# Mutating a helical minibinder against the ATP synthase epsilon chain

The target was the ATP synthase epsilon chain from Hyphomicrobiaceae.

Target sequence: MAEFSFELVSPERVLMSESVEHVVLPGSEGLLGVLSGHSPAVVTLKPGVISVLSGSTVKRKIYVRGGFAEINPETVTVLAEHAVDTEAADKDAISSELSVAEEDLADASDDDARYIAQSAIDALKSL

Starting binder sequence: MEEELEELIKKLLDEVDERMKRAAKKILDAAKEAGDDELYRRMVRFGIRIARKMLEEQERRNQ

Modelled complex:
């Protein structure tokens, strides 16, 4: 399968810069699968998991909370507001993220805030 | 709001900060080219939040 350049940067210094075959992004309007040759787009990310795949195998998962992605035929660039590399994170780190998300849900005052918080909870529980 | 983002960016000195600046600029330029004013404004607000976080991290490392 053809590869494209995938770059991810974040303030926590969770970083990727690799050639990859396939990524799935948690777009605000739904999961977005990206392969080489994808038409140009800019998308907003909701809380969720970025999955890097080789064939049908998920090779890497990065939890993100907020961000944007620029998609071009040969590159994808993600600027994440908050990112956790699930390979590097221990159980306590994931549990802490889940506690924050559950707290956000409890504190949510409108439907958008509840949707965002629930999206984070769902993503973290999927790990 | 754009002026605030530019001011914050000038204070960032770290090499990783340069990658973040380039990524933000690429995405802002793409949003502007698409003509989506609401997306562009959301990205500027986002950029300000990110720049503040990066300055906090820079200050932590300089101590």
């Amino acid at each position: 399968m053809a590869e494209f350049s995938f770059e991810l940067v974040s303030p926590e210094r969770v970083l990727m810069s690799e050639s990859v075959e396939h990524v799935v992004l948690p777009g605000s309007e739904g999961l977005l699968g990206v392969l080489s040759g994808h038409s140009p787009a800019v998308v907003t990310l909701k809380p969720g998991v970025i999955s890097v795949l080789s064939g049908s195998t998920v090779k890497r998962k990065i939890y993100v909370r907020g961000g944007f992605a620029e998609i071009n035929p040969e590159t994808v660039t993600v600027l994440a507001e908050h990112a956790v590399d699930t390979e590097a994170a221990d159980k306590d780190a994931i549990s802490s993220e889940l506690s924050v998300a559950e707290e956000d849900l409890a504190d949510a005052s409108d439907d958008d805030a509840r949707y965002i918080a629930q999206s984070a909870i769902d993503a973290l529980k999927s790990l | 709001m754009e002026e605030e983002l530019e001011e914050l960016i000038k204070k960032l000195l770290d090499e990783v900060d340069e990658r973040m600046k380039r990524a933000a600029k690429k995405i802002l330029d793409a949003a502007k080219e698409a003509g989506d004013d609401e997306l562009y404004r959301r990205m500027v607000r986002f950029g300000i939040r990110i720049a503040r976080k990066m300055l906090e991290e820079q200050e932590r490392r300089n101590q």

All structures and outcomes here were computed, so every statement about binding is a prediction rather than a measurement.

## Asp14→Tyr

Asp14, on the binder's first helix, formed a salt bridge with the target's Arg13. When Asp14→Tyr was introduced, the predicted complex was weaker. The design could not be placed reliably on the target, probably because a neutral ring cannot replace a carboxylate beside arginine.

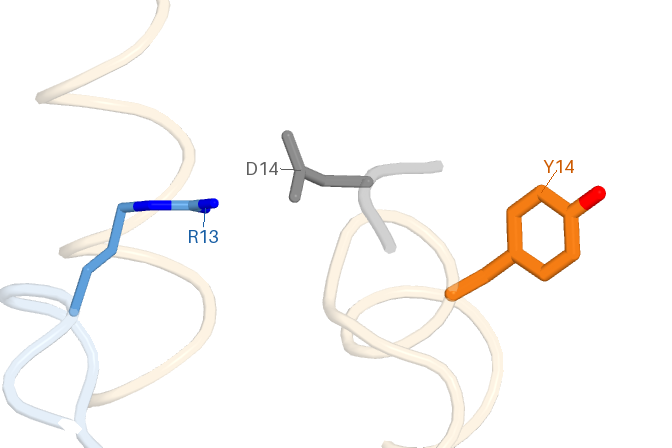
Asp14→Tyr overlaid on the parent's pose near target Arg13, with the old side chain gray, the new one orange and target residues blue. Dashes in these pictures mark polar contacts in a single prediction; the text follows the consensus of the predictions, so the two can differ.

## Arg49→Tyr

On the second helix, the binder's Arg49 paired with Glu81 in a target loop. Arg49→Tyr seemed to hurt predicted binding. No convincing binding mode emerged, and the lost positive charge was the likely cause.

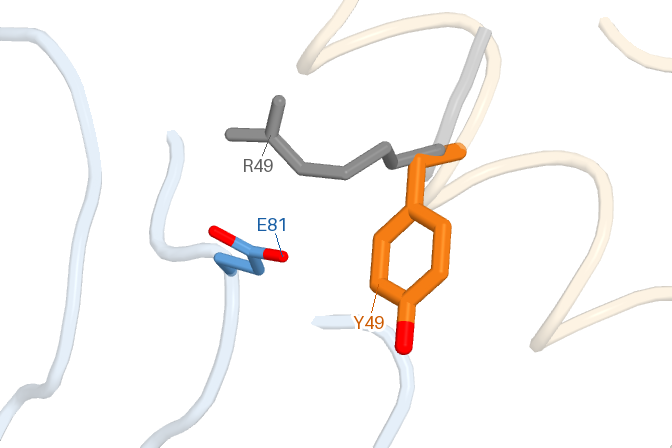
Arg49→Tyr overlaid on the parent's pose, with target Glu81.

## Ala23→Trp

Ala23, in the first helix, only grazed the target's strand residues Val9 and Thr77. Introducing Ala23→Trp lowered predicted binding. The complex became uncertain, suggesting that the space above these strands was too shallow for an indole.

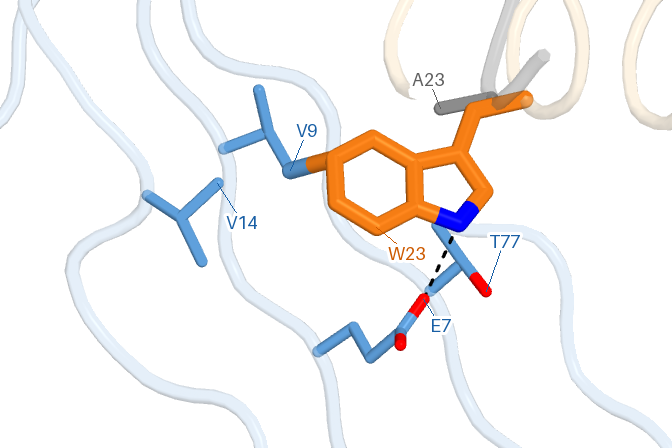
Ala23→Trp with target Glu7, Val9, Val14 and Thr77.

## Met20→Arg

Met20 reached from the first helix to the target's Val9, Ser10, Pro11 and Leu79. With Met20→Arg, the binder's modelled hold was looser. There was no dependable pose to inspect, but pushing a charge into this largely nonpolar patch would probably be costly.

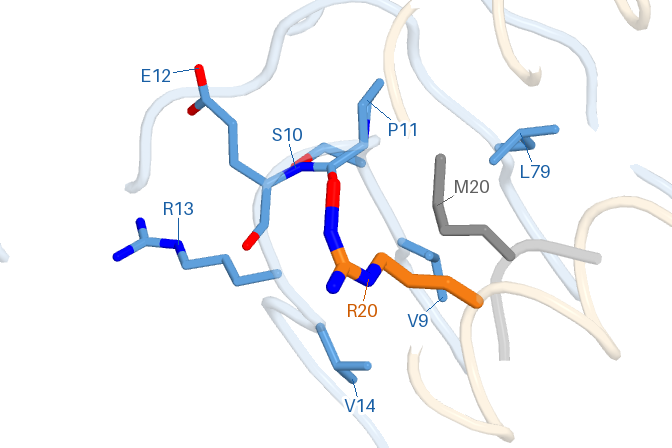
Met20→Arg with target Val9 through Val14 and Leu79.

## Lys26→His

Lys26, further along the first helix, brushed the target's Glu70 and Thr77. When Lys26→His was introduced, the computed complex was weaker, and its geometry was unresolved. Histidine is shorter and mostly neutral, so it may have been a poorer partner for the glutamate.

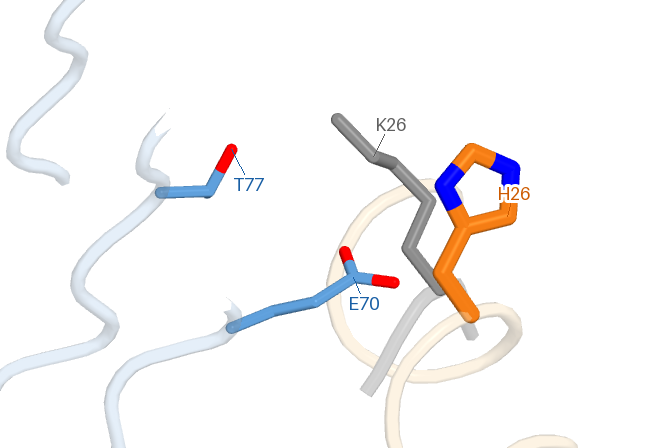
Lys26→His with target Glu70 and Thr77.

## Arg49→Asn

This mutation put a small amide in place of the binder arginine that bridged to the target's Glu81. Arg49→Asn appeared to hurt predicted binding. As with tyrosine, the binder found no well-defined position, which suggested that polarity alone could not substitute for a long, positive side chain.

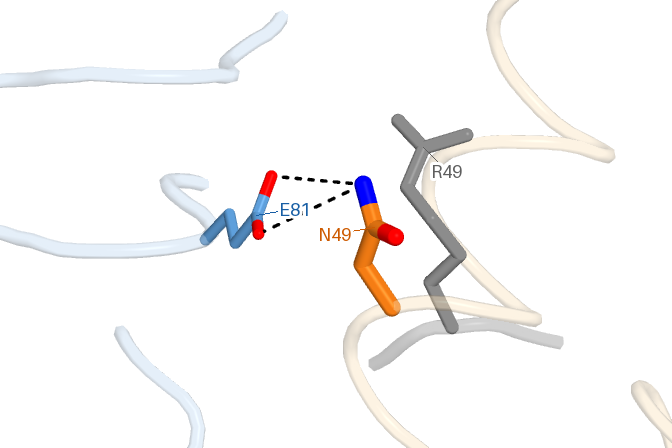
Arg49→Asn with target Glu81.

## Met43→Ala

Met43, in the second helix, lay against the target's Phe68. Introducing Met43→Ala raised predicted binding, and this design became the parent sequence.

Alanine still touched Phe68, while the binder's Lys26, Ile27 and Arg49 gained packing against the target's Thr77, Leu79 and Glu81, respectively. Removing bulk probably let both helices settle closer to the strands.

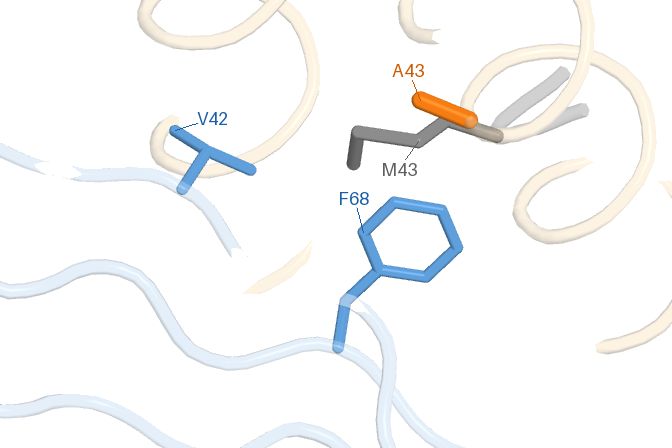
Met43→Ala with target Val42 and Phe68.

## Leu39→Ile

Leu39, early in the second helix, rested on the target's Val42 and Phe68. With Leu39→Ile, the modelled hold was much looser. The design had no trustworthy pose. Isoleucine is just as large and hydrophobic but branches nearer the backbone, so shape seemed to matter here.

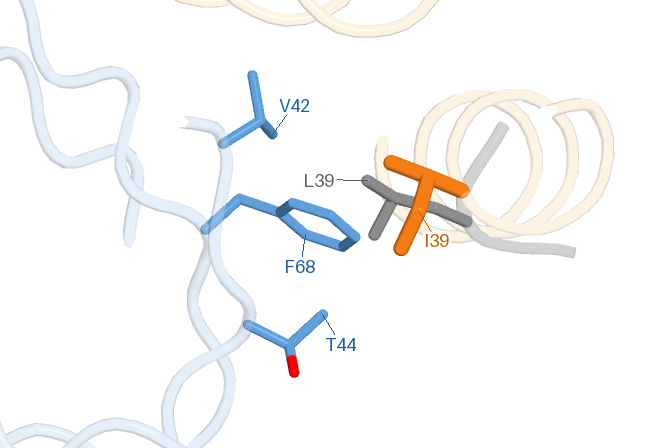
Leu39→Ile with target Val42, Thr44 and Phe68.

## Leu39→Trp

Here a large aromatic replaced the same binder leucine over the target's Val42 and Phe68. When Leu39→Trp was introduced, the predicted complex was far weaker. Placement was again uncertain. Together, the two substitutions suggested a snug fit that tolerated neither different branching nor added bulk.

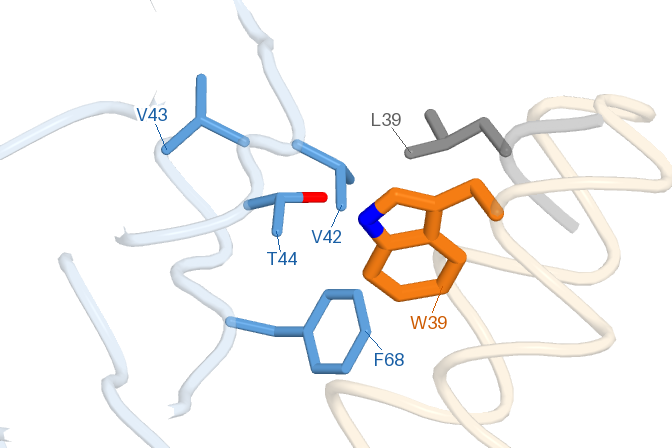
Leu39→Trp with target Val42, Val43, Thr44 and Phe68.

## Lys26→Arg

In the current parent, the binder's Lys26 leaned on the target's Thr77. Lys26→Arg seemed not to matter for predicted binding, and lysine was retained.

Arginine made only glancing contact with Glu70 and Thr77, and the binder's Ala30 lost its contact with Glu70. Unlike histidine, arginine preserved a long, positive side chain, which may explain why it was tolerated.

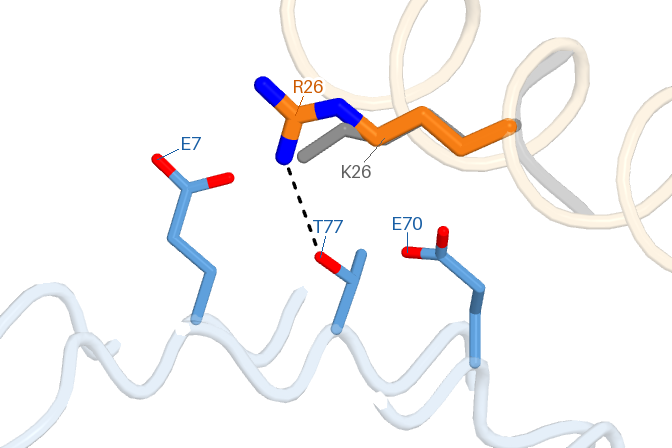
Lys26→Arg with target Glu7, Glu70 and Thr77.

## Met20→Val

The binder's Met20 still spanned the target's Val9, Ser10, Pro11 and Leu79. Introducing Met20→Val increased predicted binding, and the mutation joined Ala43 in the parent sequence.

Of those partners, valine kept only Val9. The binder's Phe46 gained the target's Gly66 and lost Glu81, while the binder's Ala30 was no longer against Glu70. The contacts did not clearly explain the gain, though a compact nonpolar group may have fitted more easily than flexible methionine.

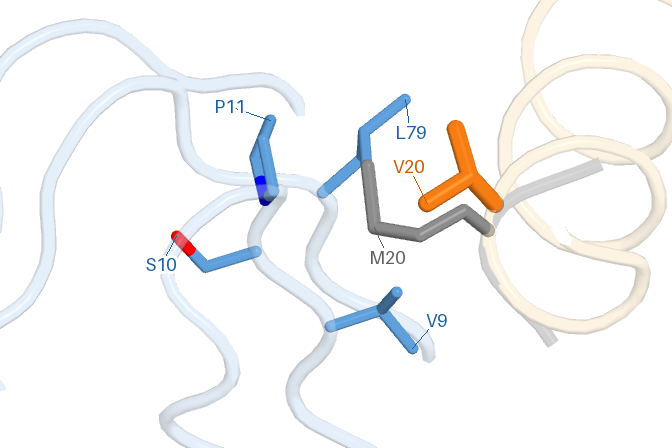
Met20→Val with target Val9, Ser10, Pro11 and Leu79.

## Ala31→Asp

Ala31, late in the first helix, just reached the target's Val42. With Ala31→Asp, the computed hold was much looser. No reliable complex was obtained. A carboxylate would be hard to solvate beside valine, and aspartate may also have destabilized the helix.

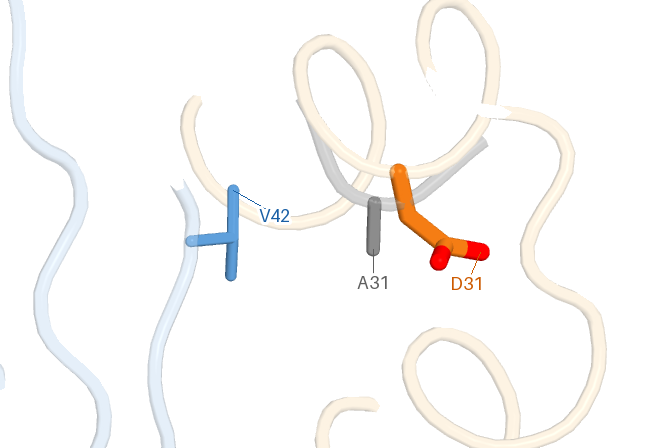
Ala31→Asp overlaid on the parent's pose, with target Val42.

## Val16→Gln

Val16, in the first helix, had initially touched the target's Arg13 and Leu15 but had no consistent partner in the current parent. When Val16→Gln was introduced, the predicted complex was tighter, and this design became the parent sequence.

Glutamine lay against Arg13, and the binder's Val20 picked up the target's Ser10. The binder's Lys26 traded its packing on Thr77 for packing and a salt bridge with Glu70. A longer, polar side chain plausibly suited the charged edge of the site.

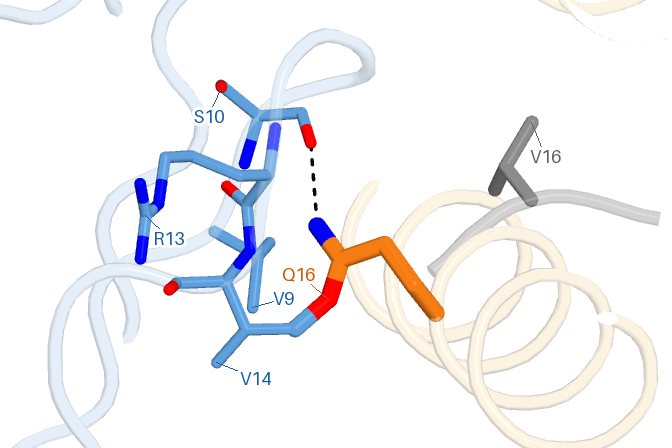
Val16→Gln, with the earlier binder overlaid on the new pose, near target Val9, Ser10, Arg13 and Val14.

## Val20→Ser

In this parent, the binder's Val20 contacted the target's Val9, Ser10 and Pro11. Val20→Ser appeared to hurt predicted binding severely.

Serine merely skimmed Val9, Ser10 and Leu79. The binder's Phe46 and Lys53 gained contacts with the target's Glu81, but the Lys26 salt bridge to target Glu70 disappeared, and binder Arg49 and Lys53 lost some packing. Taken with arginine and methionine, this suggested that position 20 needed modest, nonpolar bulk.

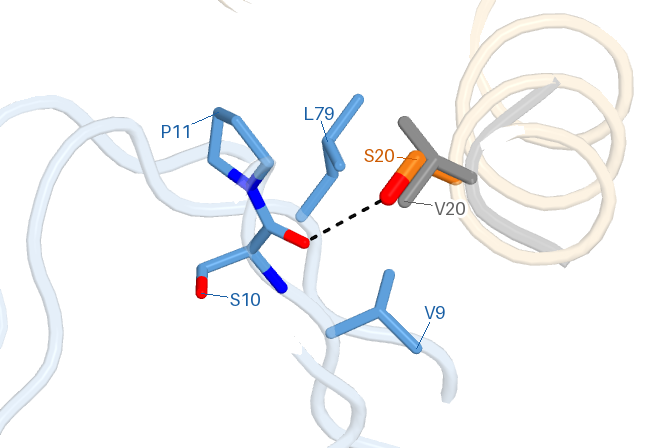
Val20→Ser with target Val9, Ser10, Pro11 and Leu79.

## Arg42→Glu

Arg42, in the second helix, had originally hydrogen-bonded to the target's Thr44 and now lay along Phe68. Introducing Arg42→Glu left predicted binding about the same, and the parent kept arginine.

Glutamate also touched Phe68. The binder's Phe46 exchanged target Gly66 for Glu81, its Glu57 reached Pro11, and its Val20 lost Ser10. The tolerance for charge reversal suggested that the aliphatic stem mattered more than the tip.

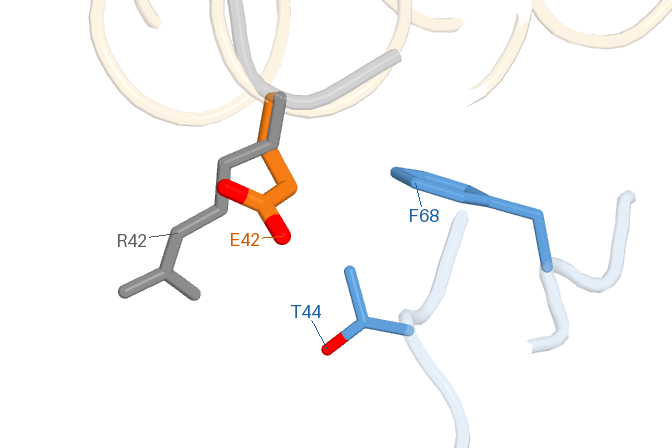
Arg42→Glu with target Thr44 and Phe68.

## Ala23→Tyr

The binder's Ala23 by now sat against the target's Leu79. With Ala23→Tyr, the modelled hold was far looser. Like tryptophan, tyrosine left the binding mode undetermined, consistent with the helix lying too close to the target to admit a ring.

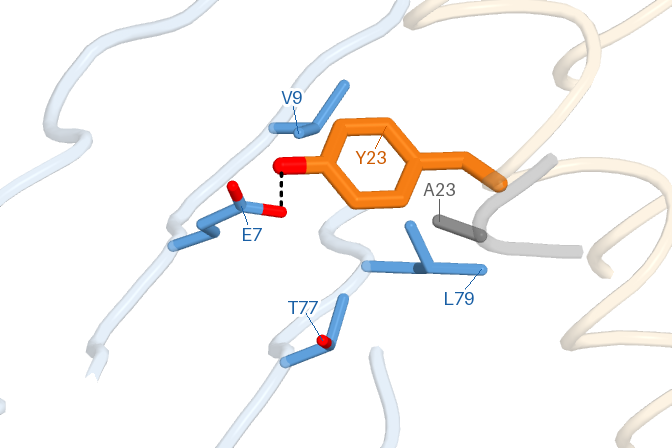
Ala23→Tyr with target Glu7, Val9, Thr77 and Leu79.

## Met54→Leu

Met54, late in the second helix, covered the target's Pro11. When Met54→Leu was introduced, the predicted complex was essentially no different, and methionine stayed. Leucine made the same contact, so either aliphatic side chain apparently served against the proline ring.

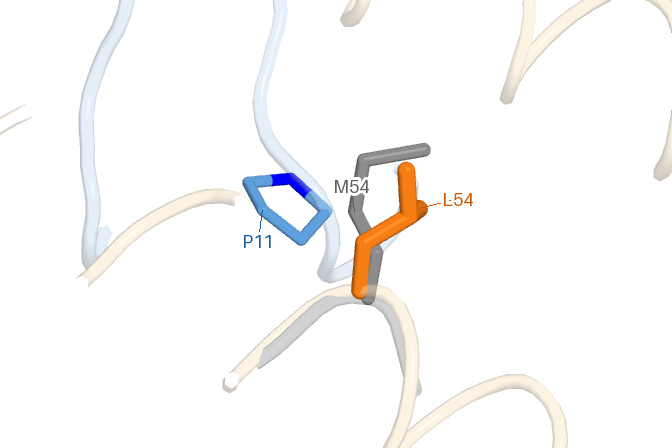
Met54→Leu with target Pro11.

## Arg42→Tyr

This mutation placed a ring where the binder's Arg42 ran alongside the target's Phe68. Arg42→Tyr seemed to hurt predicted binding badly, and the parent was unchanged.

Tyrosine touched both Thr44 and Phe68, while the binder's Val20 lost the target's Ser10. That loss had also occurred with glutamate, so the contacts did not explain the drop. A rigid ring may have fitted less well than either flexible, charged side chain.

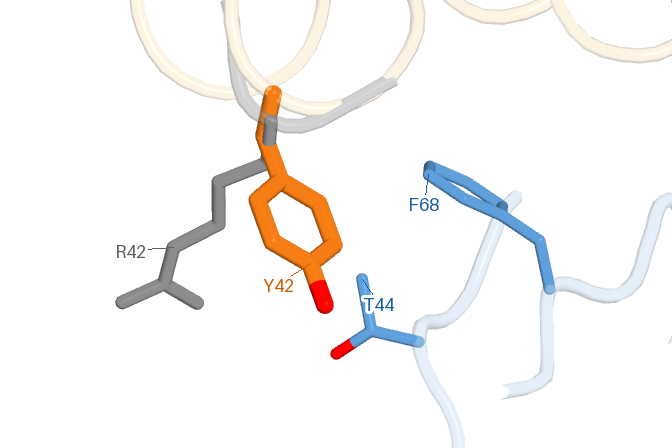
Arg42→Tyr with target Thr44 and Phe68.

## The design with Val16→Gln, Met20→Val and Met43→Ala

The best design carried these three mutations. It had a confidently modelled interface and was predicted to bind far better than the starting sequence.

Final binder sequence: MEEELEELIKKLLDEQDERVKRAAKKILDAAKEAGDDELYRRAVRFGIRIARKMLEEQERRNQ

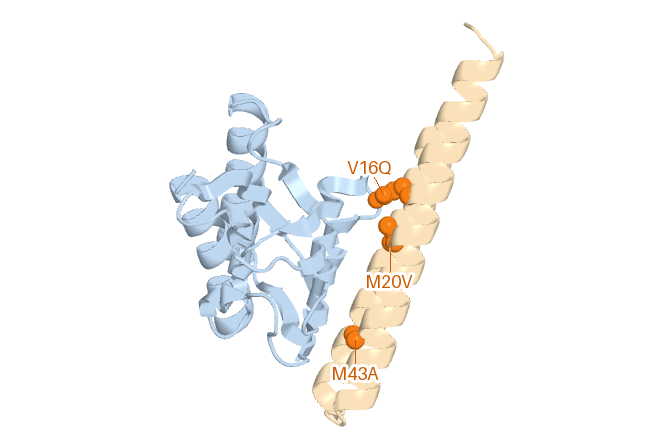
The final complex, with the target pale blue, the binder pale orange and the side chains that differ from the start as orange spheres.

## What this target wants from a binder

The predictions favored a close nonpolar fit over the target's Val9, Pro11, Val42, Phe68 and Leu79. On the binder, that meant leucine at 39, compact valine at 20, alanine at 23, 31 and 43, and methionine or leucine at 54. The binder's Ile27, Phe46 and Ile50 also carried this surface, although they were never mutated.

Around that core, the predictions favored complementary polar groups: binder Asp14 and Gln16 toward target Arg13, Arg49 against Glu81, and lysine or arginine at 26 near Glu70. The binder's untested Arg19 and Lys53 formed salt bridges with the target's Glu7 and Glu12. Position 42 accepted a flexible side chain of either charge.

The changes to avoid, on these predictions, were aromatic rings at binder positions 23, 39 and 42, isoleucine at 39, arginine or serine at 20, aspartate at 31, and loss of the charge at 14, 26 or 49.